Variants of a helical minibinder against FliS

A lone tryptophan sits near the C-terminus of the Bacillota flagellar export chaperone FliS, on a mostly helical surface where hydrophobic side chains mix with acidic ones. This surface was the target site for a 68-residue minibinder with two helices facing it.

Target sequence: MYATQKAYSQAGNAYKTNEIMTASAKKLVIMLYEGAVKFLKLAKLSMADGNIEKTHQSIVKAQNILTELMSTLNFEEGGDIAKNLMALYEYMYQKTIRANVEKNPEHLDEVITFLEDLRDTWNQL

Starting binder: SDDDPKSPENLRELLEFVKRLLLEAAEILKSPGHPERKKRYKAFFEDLGKWFEAFIERKLGGGADDLQ

The two are predicted to dock like this:
Amino acid sequence: MYATQKAYSQAGNAYKTNEIMTASAKKLVIMLYEGAVKFLKLAKLSMADGNIEKTHQSIVKAQNILTELMSTLNFEEGGDIAKNLMALYEYMYQKTIRANVEKNPEHLDEVITFLEDLRDTWNQL
Amino acid sequence: SDDDPKSPENLRELLEFVKRLLLEAAEILKSPGHPERKKRYKAFFEDLGKWFEAFIERKLGGGADDLQ
């Protein structure tokens, strides 16, 4: 028992030097993904209700979060990660435009799935 | 020939590639070797983290903005 807890404590200290990013910063990234998912789900409910104004407002709030995520990317240091994250965020942004124009919740479902999958991946880091 | 590079199948492949890149970066940062890749990944993720902390400080310290 004590050797297991000691090993766990030592692994915790190694995380401080080898962490991909601080635990608080990773939580903030995850909160932005969850916020975007929340607004897209609200947009889907508003679409089902026929409320065009609330659909638009909810989609714009999700789009603002996507824009903030795009703004975080340092391409000089991030290389392929930054480039391909940008492409994903741009794709998701474009799908939200199509969902709003077509009033088609399936486009939002796809974006929600991508965001949830990325959130889960960030959680594993 | 489909000239839509943003088709659902292509974007699902991009998603899986991005996930692998993130997991690879995390593994490289934990392993020995790769000094130049470690330096770049560390800088990238540190900048990302600092940006998010500054973003939250602006929202909490500067008053509420419901458009974010």

All structures and binding effects described here were predicted by computation, and none was measured. Each trial placed mutations in the template, meaning the best binder so far.

Trial 1 put proline in place of Leu48, in the binder's second helix, and the variant ranked worse. The leucine had rested against target Thr72 and Trp122, whereas the proline variant could not be placed reliably. Proline lacks the backbone hydrogen that a helix needs, so it probably disturbed this segment.

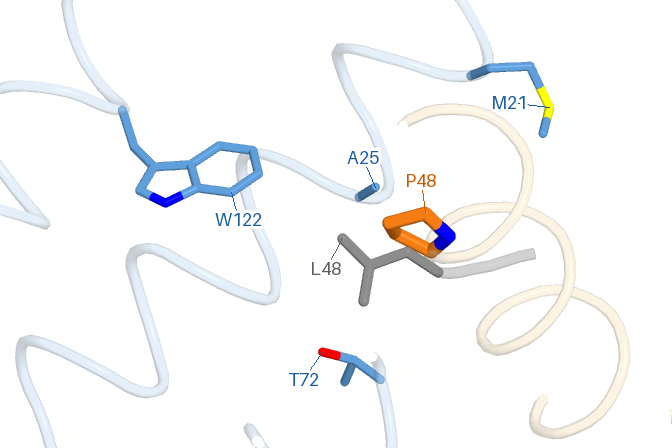
Proline in place of Leu48, with the old side chain gray, the new one orange, and target residues including Thr72 and Trp122 blue. Only one of the repeated predictions is pictured each time, with dashes for its possible hydrogen bonds; some don't hold up in repeat predictions, and the text doesn't count them.

Trial 2, valine in place of Phe44 in the same helix, gave a poorer predicted binder. The ring had spread across target Leu73, Glu77, Gly78, Ile81 and Ala82, where a loop meets a helix. No dependable binding position emerged with valine, which was probably too small to cover that patch.

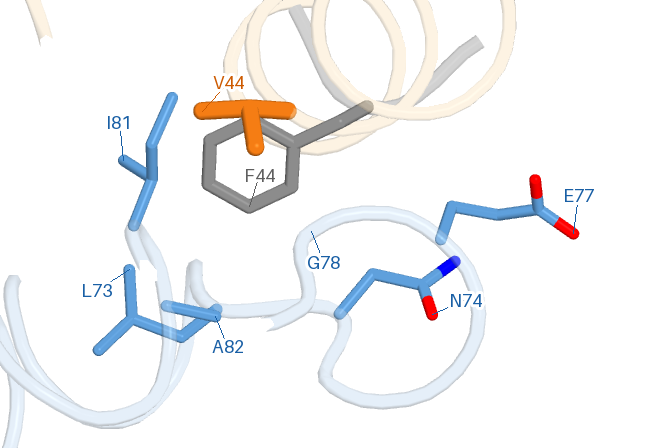
Valine in place of Phe44, overlaid on the template's pose near target Leu73, Glu77, Gly78 and Ile81.

Trial 3 combined isoleucine in place of Phe52 with leucine in place of Ile56, late in the second helix, and ranked far better. Binder Ile52 kept the ring's contacts with target Leu28, Val29, Leu32 and Thr72 but dropped Leu69. Binder Ile56 had leaned on target Leu28, while its replacement only grazed Leu28, Met31 and Leu32. Nearby, binder Leu48 exchanged target Trp122 for Val29, and binder Glu53 reached target Leu28. Less bulk may have let the helix settle against this aliphatic patch, though neither mutation was tested alone. This variant became the template.

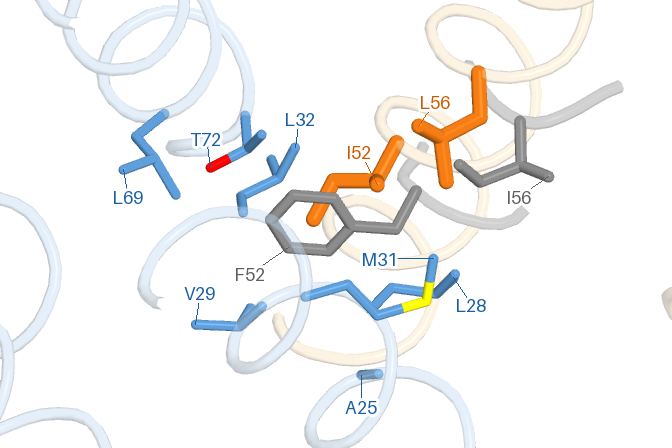
Isoleucine in place of Phe52 and leucine in place of Ile56, near target Leu28, Val29, Met31 and Leu32.

Trial 4, tyrosine in place of Leu15 and valine in place of Trp51, was predicted to weaken binding greatly. In the binder's first helix, Leu15 had nestled among target Leu88, Phe114, Asp117 and Leu118. In the second, Trp51 had hydrogen-bonded to target Glu68 and touched Ser71 and Thr72. The variant's placement was uncertain. Burying a hydroxyl or introducing valine, a poor helix former, could each have been responsible.

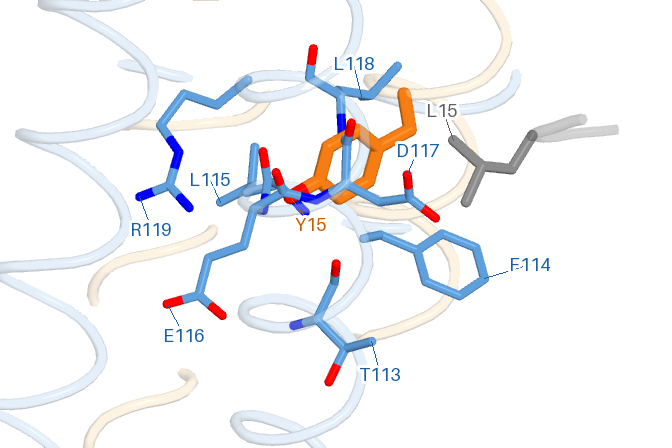
Tyrosine in place of Leu15, overlaid on the template's pose near target Phe114, Asp117 and Leu118.

Trial 5 placed valine in the first helix in place of Leu21 and ranked far worse. Leucine had lain against target Asp80 and Ile81, and the variant yielded no trustworthy arrangement. A short side chain that branches beside the backbone may have cost both reach and helix stability.

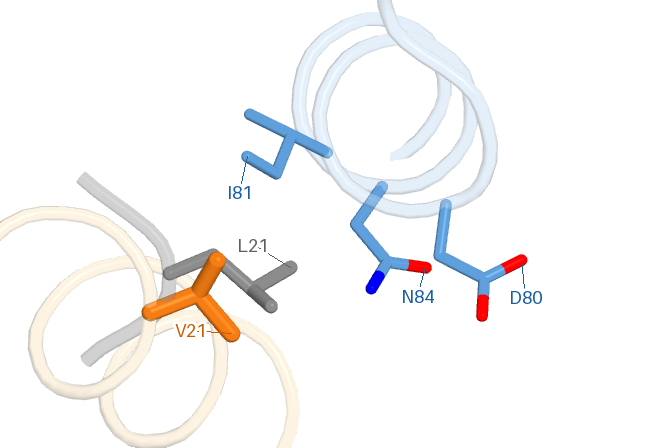
Valine in place of Leu21, beside target Asp80, Ile81 and Asn84.

Trial 6, aspartate in place of Ser31 in a binder loop, produced a much poorer predicted binder. Neither residue held a lasting contact with the target, so the contacts did not explain the result.

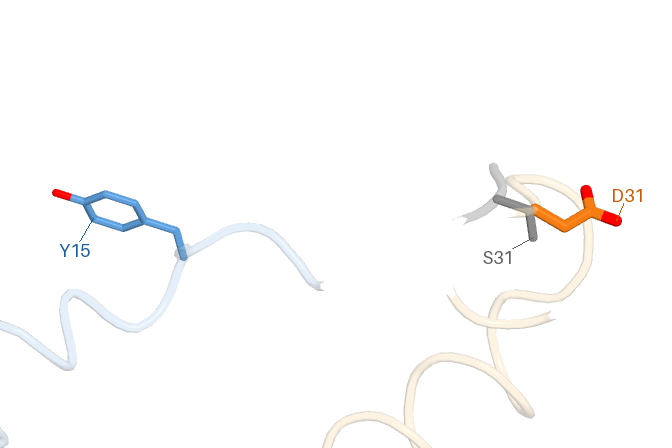
Aspartate in place of Ser31, shown with target Tyr15.

Trial 7 put isoleucine in place of Leu48, and the modelled interface improved. Leucine had touched target Val29 and Thr72, while isoleucine kept only Thr72. Elsewhere, the backbone of binder Lys6 gained a hydrogen bond to target Tyr91, and binder Phe44 picked up target Ala82. The benefit may therefore have come from a shift in how the whole binder sat. The mutation was carried forward.

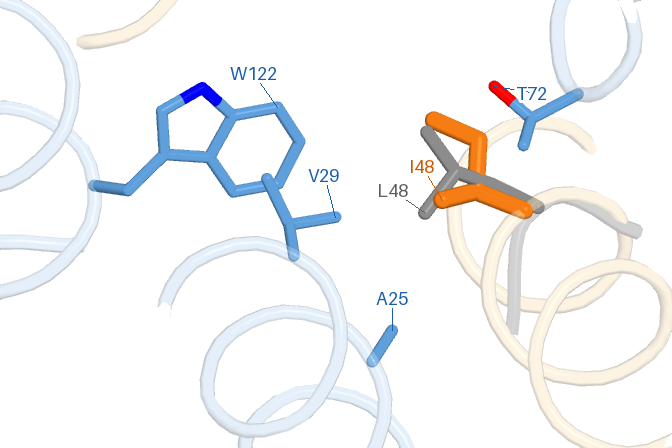
Isoleucine in place of Leu48, near target Val29, Thr72 and Trp122.

Trial 8, methionine in place of Leu11 and lysine in place of Trp51, gave a better predicted binder. Early in the first helix, methionine met the same target residues as leucine had: Leu88, Tyr91 and Phe114. Lysine stayed on target Thr72 but gave up Ser71 and the hydrogen bond to Glu68. Binder Lys42 gained a hydrogen bond to target Asn18, while binder Lys6 and Leu14 lost target Tyr91 and Ala87, respectively. Flexible methionine may have fitted the aromatic rings better, and lysine may have suited the acidic surroundings, but their contributions could not be separated. Both entered the template.

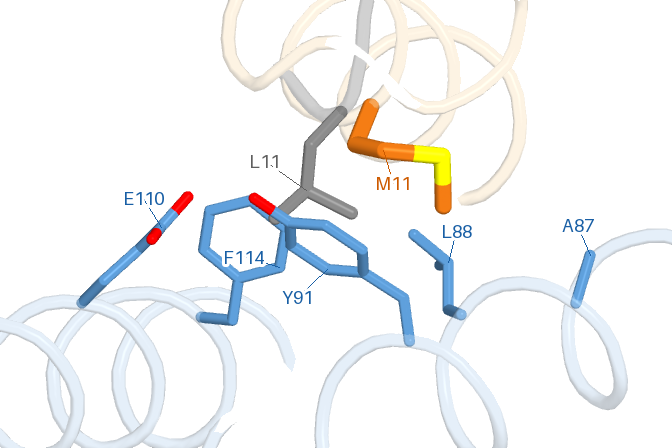
Methionine in place of Leu11, beside target Leu88, Tyr91 and Phe114.

Trial 9 paired serine in place of Lys6 with threonine in place of Asp47 and ranked about the same. At binder loop position 6, either residue merely brushed target Tyr91. In the second helix, threonine hydrogen-bonded to target Glu77, where aspartate had bonded to Asn74. This looked like an even exchange of polar partners, and the template was kept.

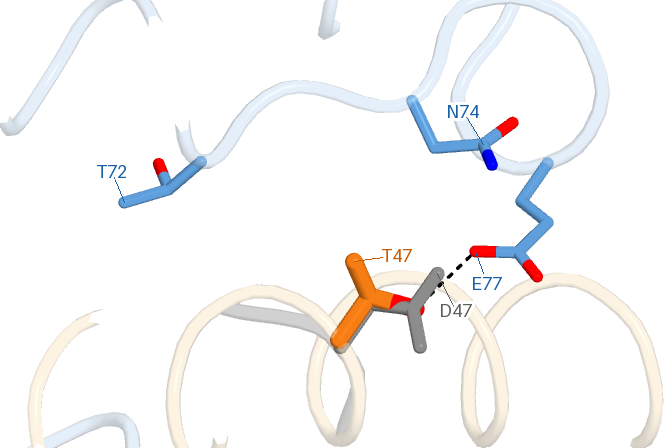
Threonine in place of Asp47, near target Thr72, Asn74 and Glu77.

Trial 10 introduced lysine in place of Arg40 and proline in place of Phe44, and the modelled interface deteriorated sharply. Both basic residues only skimmed target Glu77. Proline retained target Gly78 and Ile81 and made a backbone hydrogen bond with Asn74, but lost the ring's packing against Leu73, Glu77 and Ala82. Binder Lys42 also lost its bond to target Asn18. The missing ring and a distorted helix seemed the likelier causes, although proline was not tried alone.

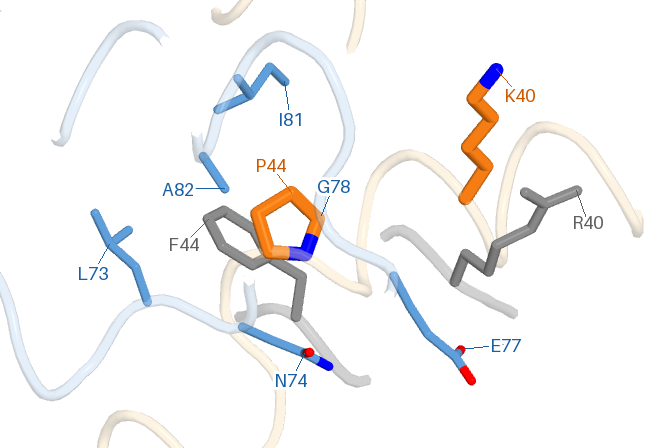
Lysine in place of Arg40 and proline in place of Phe44, near target Asn74, Glu77, Gly78 and Ile81.

Trial 11, phenylalanine in place of Leu15, left predicted binding essentially unchanged and was not kept. The ring took over leucine's contacts with target Leu88, Phe114, Asp117 and Leu118. Binder Lys19 lost its salt bridge to target Asp117, but binder Glu16 also moved away from that like charge, perhaps offsetting the loss. The pocket apparently had room for a ring, so aromatic bulk alone was unlikely to explain trial 4.

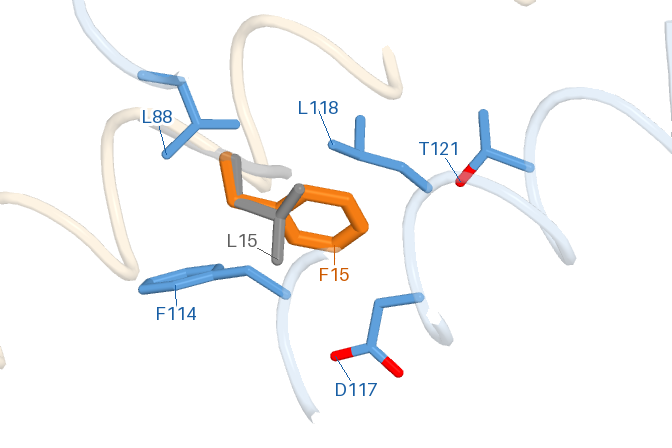
Phenylalanine in place of Leu15, among target Leu88, Phe114, Asp117 and Leu118.

Trial 12, histidine in place of Phe44 and leucine in place of Phe45, was predicted to weaken binding. Histidine hydrogen-bonded to the backbone of target Asn74 but no longer reached Leu73 or Ile81. Leucine preserved the contact with target Trp122 and added Thr22 and Ala25, while binder Lys42 lost its bond to target Asn18. The new contacts may not have repaid the hydrophobic packing lost at position 44, though either mutation could have contributed.

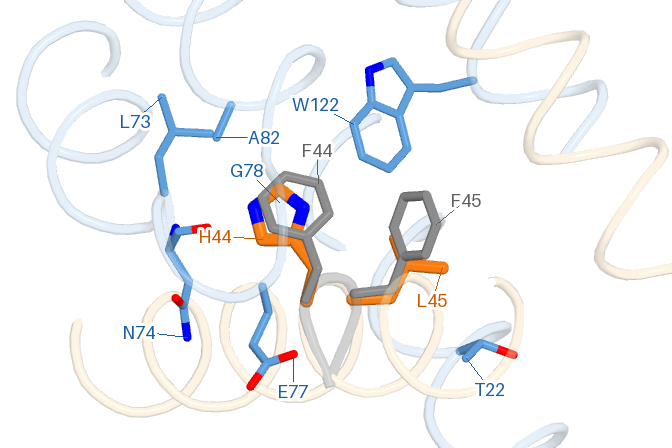
Histidine in place of Phe44 and leucine in place of Phe45, near target Thr22, Asn74, Glu77 and Trp122.

Trial 13 put valine in place of Leu56 and ranked about level with the template, which stayed. Leucine had rested on target Met31, and valine scarcely reached it. That contact seemed to matter little, which hinted that position 52 had mattered more in trial 3.

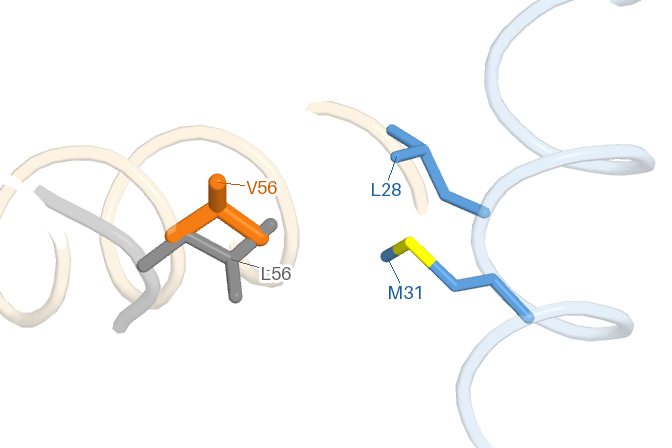
Valine in place of Leu56, beside target Leu28 and Met31.

Trial 14, glutamine in place of Leu21, gave a comparable predicted binder and was not carried forward. Glutamine held on to target Ile81, let go of Asp80 and hydrogen-bonded to Asn84. Binder Phe17 lost target Asn84, and binder Leu22 and Tyr41 lost target Ile81. Set beside the valine result, this suggested that the partly polar patch favored length and helix compatibility over hydrophobicity alone.

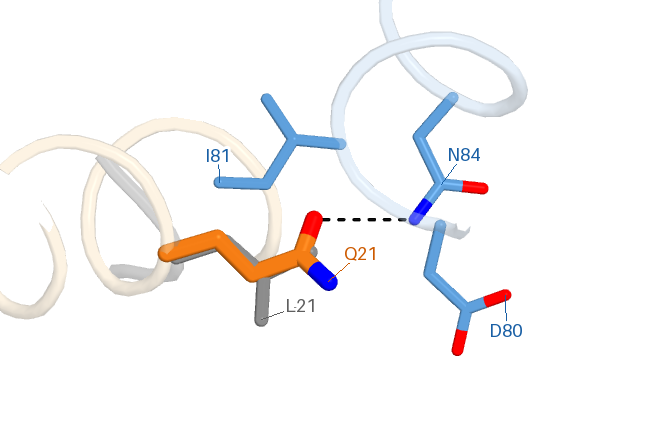
Glutamine in place of Leu21, beside target Asp80, Ile81 and Asn84.

Trial 15, valine in place of Arg12 in the first helix, made no real difference to the ranking. Arginine had made only glancing contact with target Thr113 and Phe114, while valine settled against Phe114. The position was probably peripheral, and the template was retained.

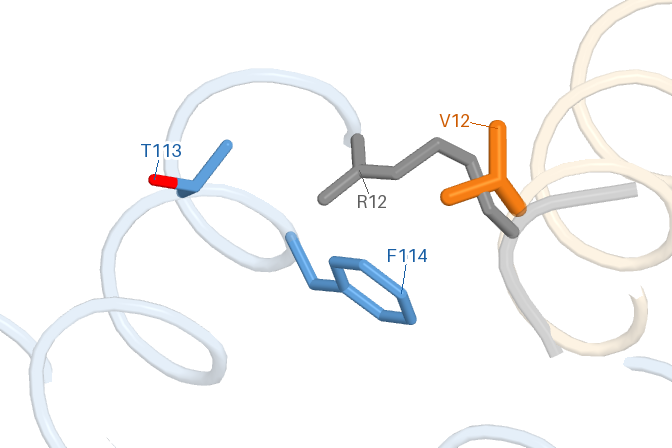
Valine in place of Arg12, near target Thr113 and Phe114.

Trial 16 put phenylalanine in place of both Met11 and Ile48, and ranked far worse. Binder Phe11 kept target Tyr91 and Phe114 but lost Leu88. Binder Phe48 reached beyond target Thr72 to Met21, Val29 and Trp122. Meanwhile, binder Ala26, Lys42 and Glu46 lost target Leu125, Asn18 and Met21, respectively. One or both rigid rings may have pushed the helices out of register with the target.

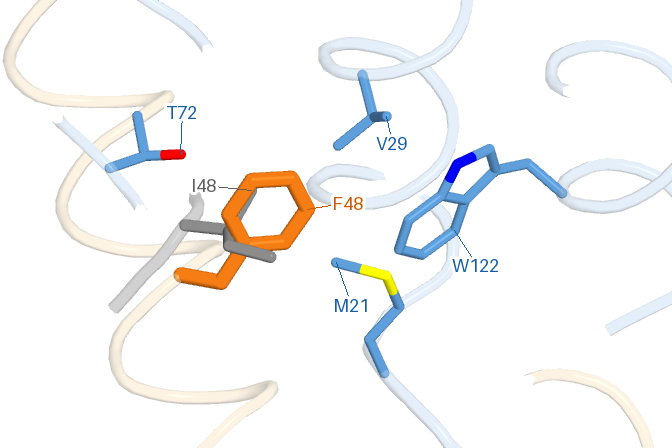
Phenylalanine in place of Ile48, among target Met21, Val29, Thr72 and Trp122.

The best design overall was the template from trial 8, which differed from the start by Met11, Ile48, Lys51, Ile52 and Leu56. It ranked far better than the starting binder, and its interface was predicted with confidence.

Final binder: SDDDPKSPENMRELLEFVKRLLLEAAEILKSPGHPERKKRYKAFFEDIGKKIEAFLERKLGGGADDLQ

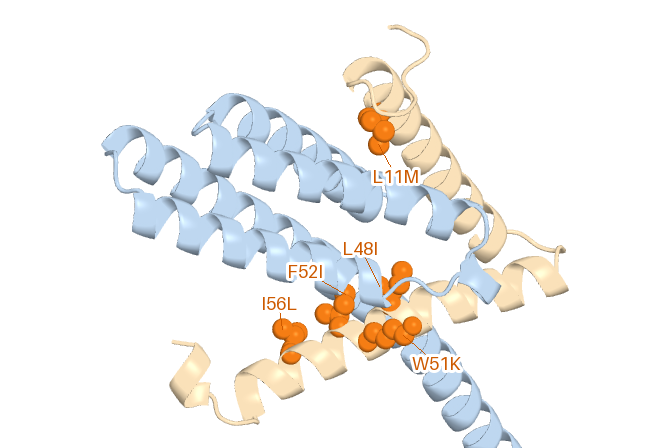
The final complex, with the target pale blue, the binder pale orange and side chains that differ from the start as orange spheres.

Overall, the predictions favored two intact helices with closely fitted hydrophobic faces. On the first, binder Met11 and either leucine or phenylalanine at 15 covered the patch around target Leu88 and Phe114. Binder Val18 and Leu22, never varied, extended that face toward target Leu85 and Trp122. Binder position 21 suited leucine or glutamine against target Ile81.

On the second helix, the predictions favored phenylalanine at 44, spanning target Leu73 to Ala82, and isoleucine at 48 against target Thr72. The best design also had isoleucine at 52 on target Leu28, Val29 and Leu32, and lysine at 51, each introduced alongside another mutation. Binder positions 6, 12, 47 and 56 tolerated the alternatives tried. The predictions argued against proline in this helix, valine at 21 or 44, and aspartate at 31. With less certainty, because they came in pairs of mutations, they also disfavored tyrosine at 15 with valine at 51, histidine at 44 with leucine at 45, and phenylalanine at both 11 and 48.